The target was a bacterial GCN5-related N-acetyltransferase, and the binder was a minibinder of 86 residues.

Target sequence: MFFLKSQHLGWRHWHQEDLPLAQQLWGDARVTKFIAGGMTAEQVAERLRREIAQQEEFTVQYWPIFWLESGEFVGCCGLRPYENIYELGFHLRPEFWGKGLAEEAGRAVIQYAFNVMQVKELFAGHHPDNRPSWRVLEKLGFIYVGDEIYPPTGLMNPGYRLRNNVL

Starting binder sequence: MSEEEERREAEKLLRAYARNFGYYYGLKDPEKYGKLEVSEETLQLFIELFREFKKTGVLDPKAALKIMILIMEQNNLDPEPVYKYL

The predicted pose of the binder on its target:
């Protein structure tokens, strides 16, 4: 059922019937504040379709994650194609903020990318005002490498890289 | 900044924007977007947007999207997938 697990979290793939979970996550303006603001129900459905299509084409997505003990939906953490590598991303439901789960999830996905997928390097970026995200990225060992334009907001987002030193 | 420096910096930002546009809007072959042919007229439109970006820190998302639609059309690419973001 779960293809990846951490101490508290399990990963599976998105399915079309997960639309209620996608609405719970990306339909919450607190979650999307730093992406491009609120999303309509149709925009959330389109985002879910894109995640499923990305998994089919590239075998990665921002995978849904669940609290192992209860089965409760926590949010997403996964990968997106970026250059000849991948971008790490995570979005958590507000009920799960402030508990160290973004760091736990990020670390598990990094290990999967480096050890299973044999990826050489990861990229990450965040909205410039999203201070919790840069603290998580710093704890994960990402190194700031400069700002990049983020088309949905038109802002320069800080960009970070994490190298797979085994390769 | 000289006009030549401004043009060079504006084109650099346009290429970065276009590539990231391909990635963040989930388009096929996203790397190609930073390499598309850009007419002089379209580059001049983007330079005006670049000047506002230098003043405000924001590259107007709708204006930049309209410029990308022009670039896509000039390269025989179908812009229909991105109209919903206008």
């Amino acid at each position: 059922m779960f293809f990846l697990k951490s101490q508290h979290l399990g990963w599976r793939h998105w399915h079309q019937e997960d639309l209620p979970l996608a609405q719970q996550l990306w339909g919450d303006a607190r979650v999307t504040k730093f992406i491009a603001g609120g999303m309509t129900a149709e925009q959330v459905a389109e985002r879910l379709r894109r995640e499923i299509a990305q998994q089919e084409e590239f075998t990665v997505q921002y995978w849904p994650i669940f609290w192992l003990e209860s089965g409760e939906f926590v949010g997403c953490c996964g990968l997106r194609p970026y250059e000849n590598i991948y971008e790490l991303g995570f979005h958590l439901r507000p009920e799960f903020w402030g508990k160290g789960l973004a760091e736990e999830a990020g670390r598990a996905v990094i290990q999967y990318a480096f050890n299973v997928m044999q990826v050489k390097e990861l990229f990450a970026g965040h909205h410039p005002d999203n201070r919790p995200s840069w603290r998580v990225l710093e704890k994960l060992g990402f190194i700031y490498v400069g700002d990049e334009i983020y088309p949905p907001t038109g802002l320069m987002n800080p960009g970070y890289r994490l190298r797979n030193n085994v390769l | 900044m000289s006009e030549e420096e401004e043009r060079r910096e504006a084109e650099k930002l346009l290429r970065a924007y276009a590539r990231n546009f391909g990635y963040y809007y989930g388009l096929k072959d996203p790397e190609k977007y930073g390499k598309l042919e850009v007419s002089e007229e379209t580059l001049q439109l983007f330079i005006e947007l670049f000047r506002e970006f230098k003043k405000t820190g924001v590259l107007d998302p709708k204006a930049a999207l309209k410029i990308m639609i022009l670039i896509m059309e000039q390269n025989n690419l179908d812009p229909e997938p991105v109209y919903k973001y206008l």

All structures and outcomes described here came from computational modelling and remain predictions that no experiment has checked.

Round 1 introduced R19P into the starting design, which served as the template (the best design so far), and predicted binding was far weaker. Binder R19, in helix 1, had rested against target E83 and formed a salt bridge with it, whereas the variant could not be placed reliably on the target. Proline carries no charge and lacks the backbone NH needed within a helix, so it probably both removed the ion pair and distorted a helix that supplied much of the interface.

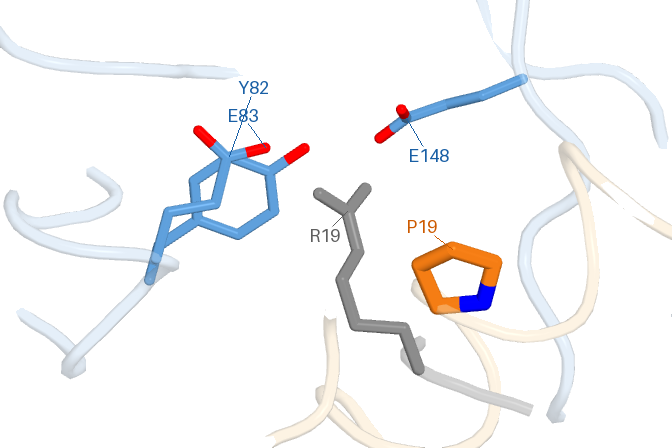
R19P beside target Y82, E83 and E148, with the old side chain in gray, the new one in orange and target residues in blue. The close-ups each come from a single predicted structure, whose polar contacts are dashed; the description keeps to bonds found in a majority of the models.

Round 2 combined L59F and K84R, and the variant was expected to be a much weaker binder. From a binder loop, L59 had contacted target I149 and G154 and made a backbone hydrogen bond with G154, while K84 in helix 5 had paired with target E46. No dependable binding position emerged. Arginine kept the positive charge, which made crowding by the phenylalanine ring a plausible explanation, although the changes were not separated.

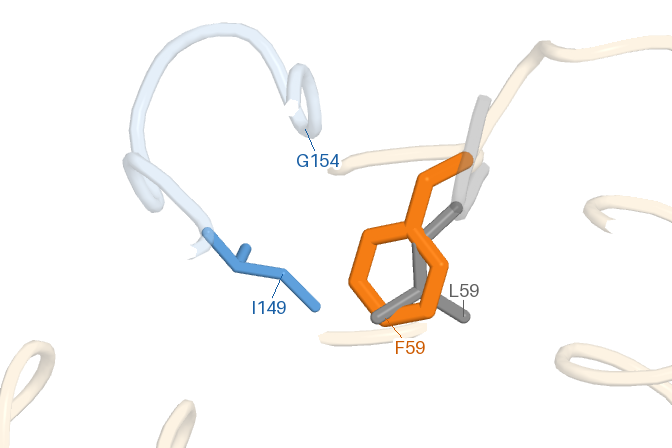
L59F with target I149 and G154.

In round 3, R19E together with P61K ranked far lower than the template. The first change replaced the binder's salt-bridge partner for target E83 with a residue of the same charge as E83. The second put a long, charged side chain in helix 4, where the compact P61 had lain against target T153. The model did not settle on a complex, and either change could have been responsible.

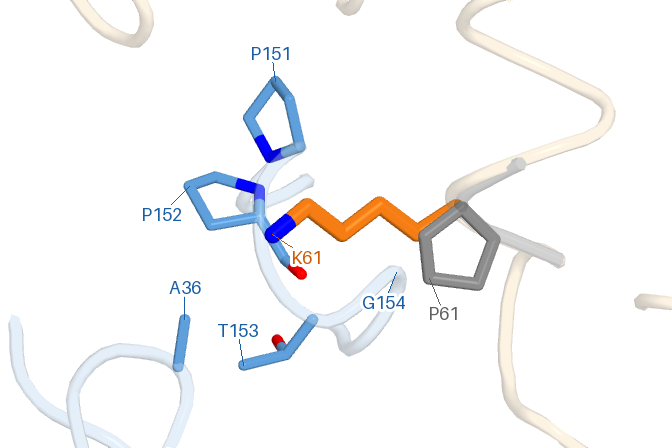
P61K, with the variant overlaid on the earlier design's pose, near target A36, P151, P152, T153 and G154.

Round 4 paired Y25F with L59R, and this design was predicted to bind far more weakly. Binder Y25, in helix 1, had only grazed target R50, P151 and P152, and phenylalanine removed just its hydroxyl. Arginine at 59 was the more drastic substitution, bringing charge to a hydrophobic contact with target I149. That may explain why the binder's placement became uncertain, but Y25F could not be excluded.

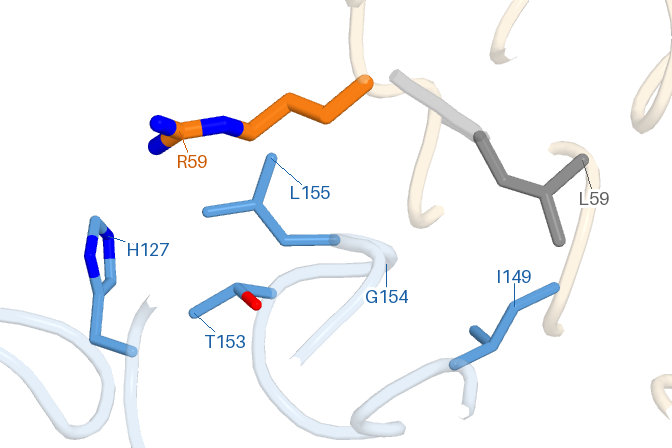
L59R among target H127, I149, T153, G154 and L155.

Round 5 made the changes E31K and M72I, and predicted binding was stronger. Binder E31, in helix 2, had been at the fringe of target E83, and the lysine made no persistent contact with the target. Neither did methionine or isoleucine at 72, in helix 4. Elsewhere, binder Y24 exchanged its contact with target R80 for one with Y82, and binder Y25 settled against target P151. Removing a negative charge near E83 may have helped, as may altered packing within the binder, but the contacts did not establish a cause. Both changes entered the template.

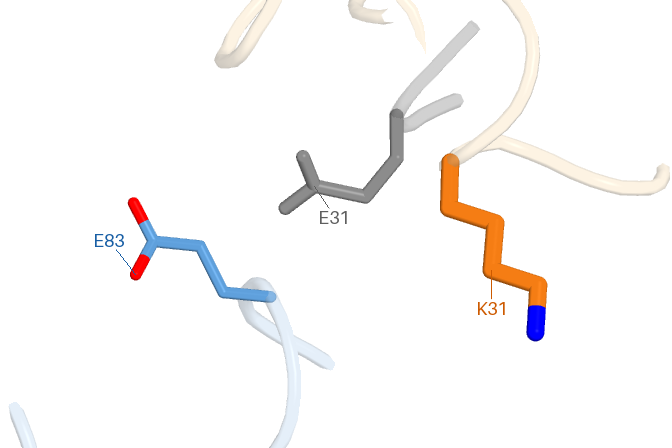
E31K and target E83.

With Y23V and L59S in round 6, the design was expected to be a far weaker binder. Y23, in binder helix 1, had lain across target P81, Y82 and E83 and donated a hydrogen bond to the E83 backbone. Valine has neither the reach nor the hydroxyl for this, and serine at 59 offered little nonpolar surface to target I149. The variant had no well-defined position on the target, and the two likely losses could not be weighed separately.

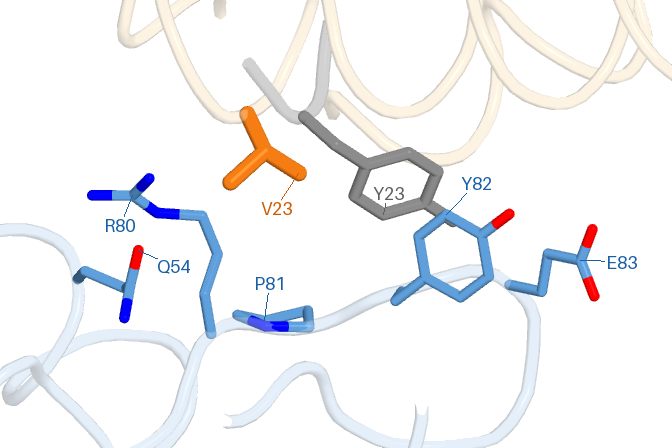
Y23V with target Q54, R80, P81, Y82 and E83.

Round 7 tested K84V alone, and the variant was predicted to bind more tightly. The salt bridge from binder K84 to target E46 gave way to valine contacts with E42, Q43 and E46 on a target helix, along with a hydrogen bond from the binder backbone to Q43. A short side chain probably let helix 5 sit closer than a flexible lysine had allowed. The gain came even though binder Y24 lost its hydrogen bond and packing with target E87. V84 was carried forward.

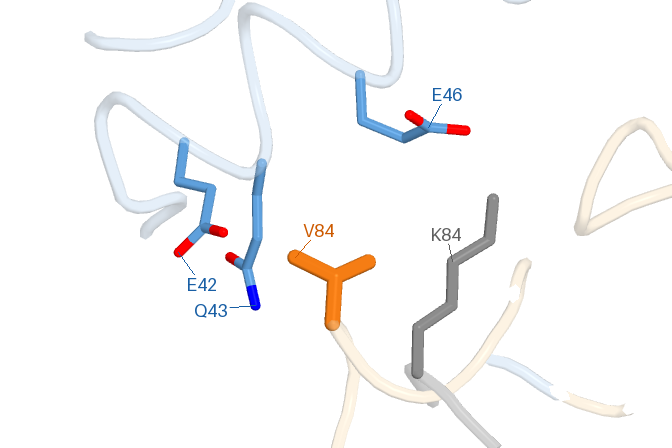
K84V with target E42, Q43 and E46.

Round 8 brought N20M and V84F, and predicted binding was much weaker. Binder N20, in helix 1, had hydrogen bonded to target E148 and the backbone of I149 while touching P151, and methionine could not reproduce that polar pattern. Phenylalanine at 84 may also have been too large for the close approach to target E42, Q43 and E46. No reliable complex was obtained, and the contribution of each change remained unknown.

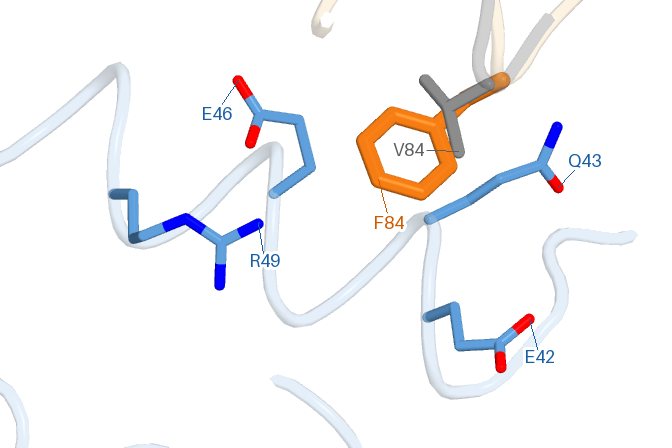
V84F beside target E42, Q43, E46 and R49.

In round 9, the combination of P30A and V82L ranked higher. Binder P30, in helix 2, had brushed target F58, but the alanine had no lasting contact with the target, nor did either residue at binder position 82 in helix 5. The contacts therefore did not explain the gain. Alanine and leucine both favor helices and might have steadied the binder's own fold. This design became the template.

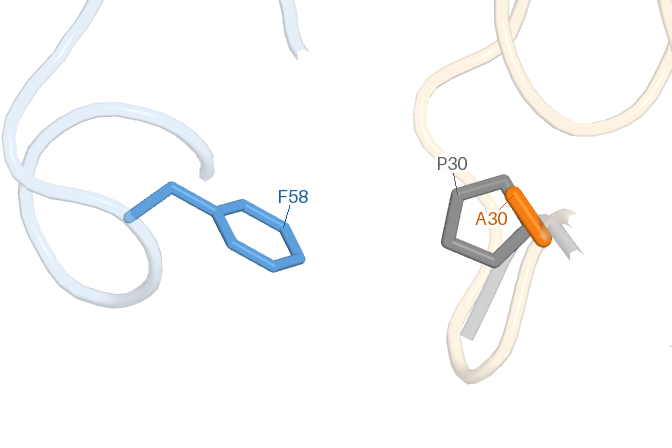
P30A and target F58.

Round 10 substituted R19K, and predicted binding was essentially unchanged. Like the arginine, the binder's lysine lay against target E83 and formed a salt bridge with it, suggesting that a long, positively charged side chain was sufficient here. The template kept R19.

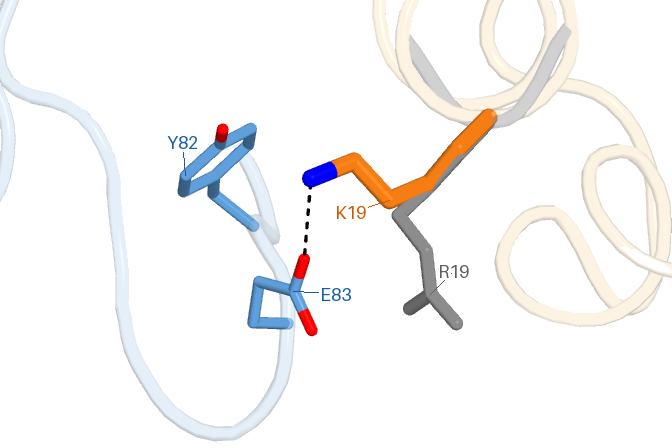
R19K with target Y82 and E83.

Round 11 combined R19F with N20D, and the design was predicted to bind much more weakly. Binder F19 still touched target E83 but could not form the salt bridge. D20 lost the hydrogen bonds that asparagine had made to target E148 and I149 and placed a negative charge near E148. Both changes made the binder a poorer electrostatic match for this acidic patch, which probably accounted for their joint effect.

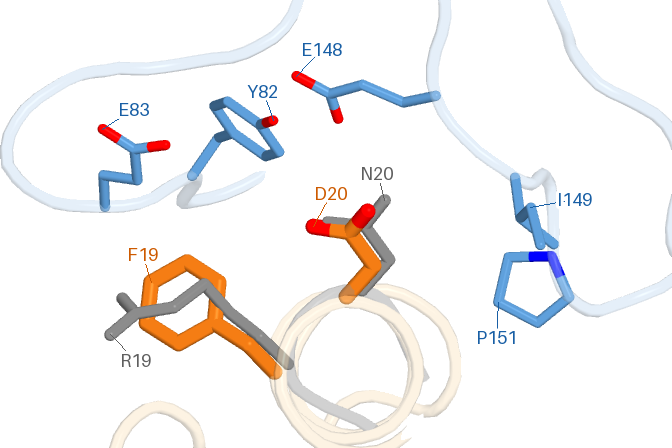
N20D and R19F with target Y82, E83, E148, I149 and P151.

The single change P61L in round 12 ranked far lower. Leucine touched target P152 and T153, as the binder's proline had in the template, but nearby binder L59 lost its contact with target I149. The larger side chain, or the loss of proline's rigidity, may have shifted the adjoining binder loop. This also suggested that P61K could have contributed to the outcome of round 3.

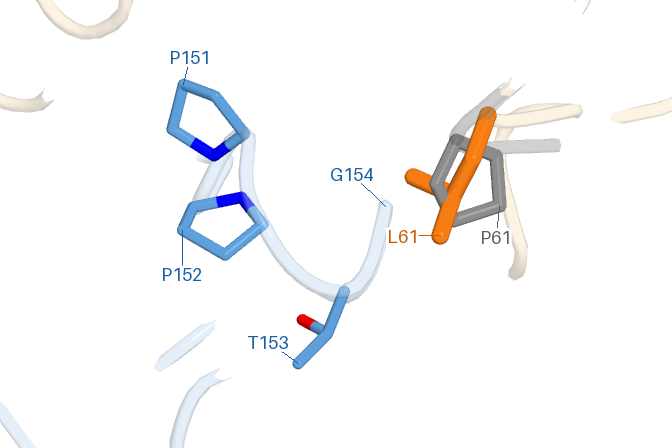
P61L against target P151, P152, T153 and G154.

Round 13 introduced Y24A and F53L, and the variant was expected to be a weaker binder. In the template, binder Y24 contacted target I35, R80, Y150 and P152, and its backbone hydrogen bonded to R50. Alanine contacted Y150, P151 and P152, with a backbone hydrogen bond to R80 instead. In binder helix 3, leucine failed to maintain the contact of F53 with target M156. Binder Y25 gained a contact with target P152 and the backbone of binder P81 bonded to target R50, while binder P61 moved off P152. These adjustments apparently did not make up for the smaller side chains, whose individual effects were not resolved.

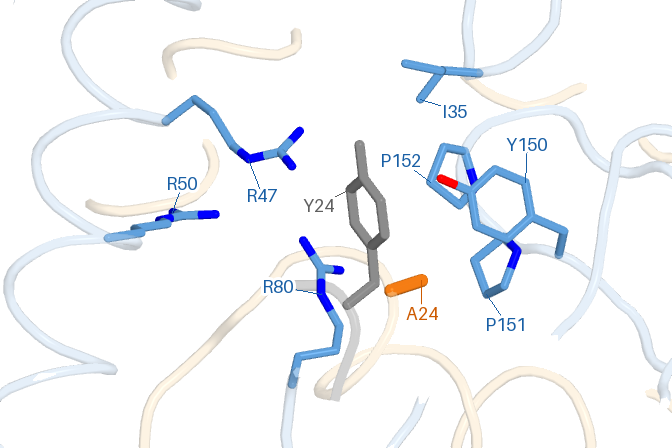
Y24A among target I35, R47, R50, R80, Y150, P151 and P152.

Round 14 tested Y25R, and predicted binding was weaker. The binder's tyrosine had made only glancing contact with target R50, but arginine brought a like charge close to it. Binder N20 also switched a hydrogen bond from target E148 to Y82. Repulsion was the likely cause, suggesting that charge mattered even at the edge of the interface.

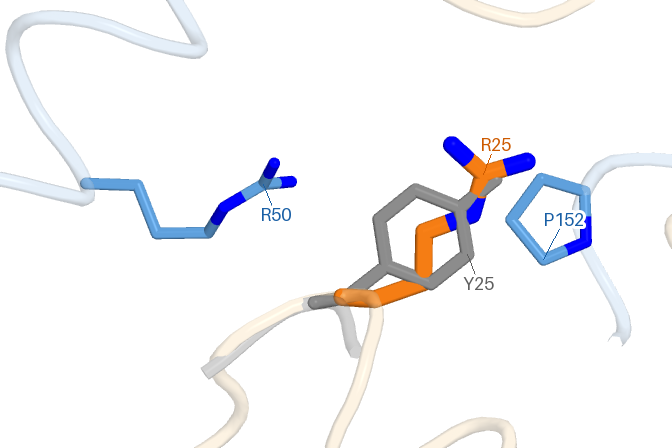
Y25R near target R50 and P152.

In round 15, Y85K was predicted to bind far more weakly. Y85, in binder helix 5, had rested on target Q43 and E46 and hydrogen bonded to R50. Lysine gave up these interactions and set a positive charge beside R50. The binder also lost the hydrogen bond from N20 to target E148 and the contacts of F21 with target P151 and V84 with target E42, although Y24 regained its interactions with target E87. Loss of the ring together with repulsion probably unsettled the wider interface.

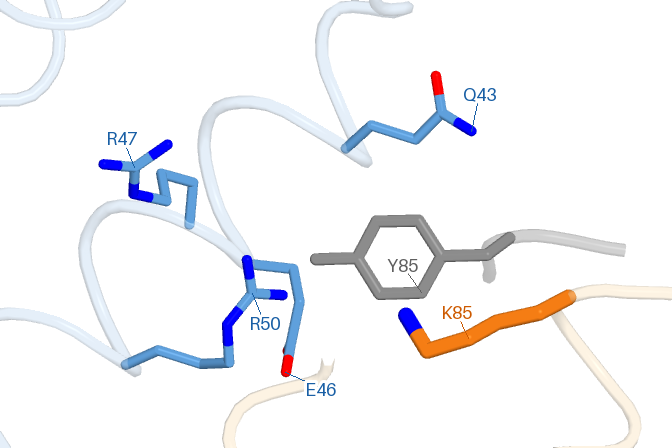
Y85K with target Q43, E46, R47 and R50.

The best design overall was that of round 9, carrying P30A, E31K, M72I, V82L and K84V. It ranked far higher than the starting design, and its interface was predicted with confidence.

Final binder sequence: MSEEEERREAEKLLRAYARNFGYYYGLKDAKKYGKLEVSEETLQLFIELFREFKKTGVLDPKAALKIMILIIEQNNLDPEPLYVYL

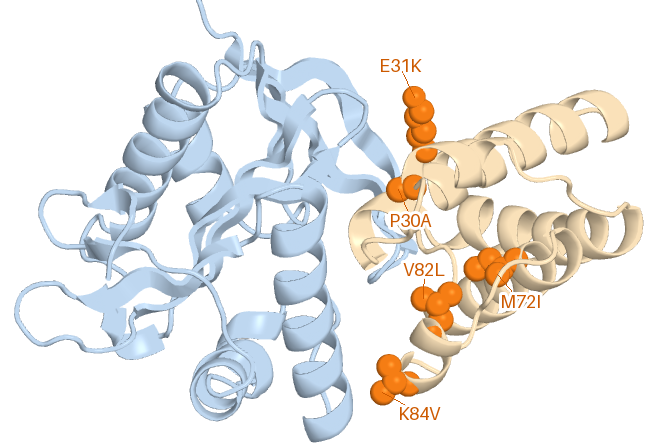
The whole final complex, with the target in pale blue, the binder in pale orange and side chains differing from the start as orange spheres.

Taken together, the predictions favored a binder that covered target E148 to M156 with nonpolar and aromatic side chains. L13, Y17, F21 and Y24 did this from helix 1, joined by F53, V58, L59 and P61, with N20 supplying a neutral amide for hydrogen bonds. Around target E83, they favored arginine or lysine at binder position 19 and tyrosine at 23. Against the target helix bearing E42, Q43, E46 and R50, they favored a compact valine at 84 and tyrosine at 85. Support for N20, Y23, Y24, F53 and L59 came only from contacts and paired changes, and L13, Y17, F21 and V58 were never varied.

The predictions disfavored proline at binder position 19, replacement of P61, and positive charge at 25 or 85 near target R50. Less certainly, because other changes accompanied them, they also disfavored acidic residues at 19 or 20, a bulky ring at 84, and bulkier, charged or small polar residues at 59.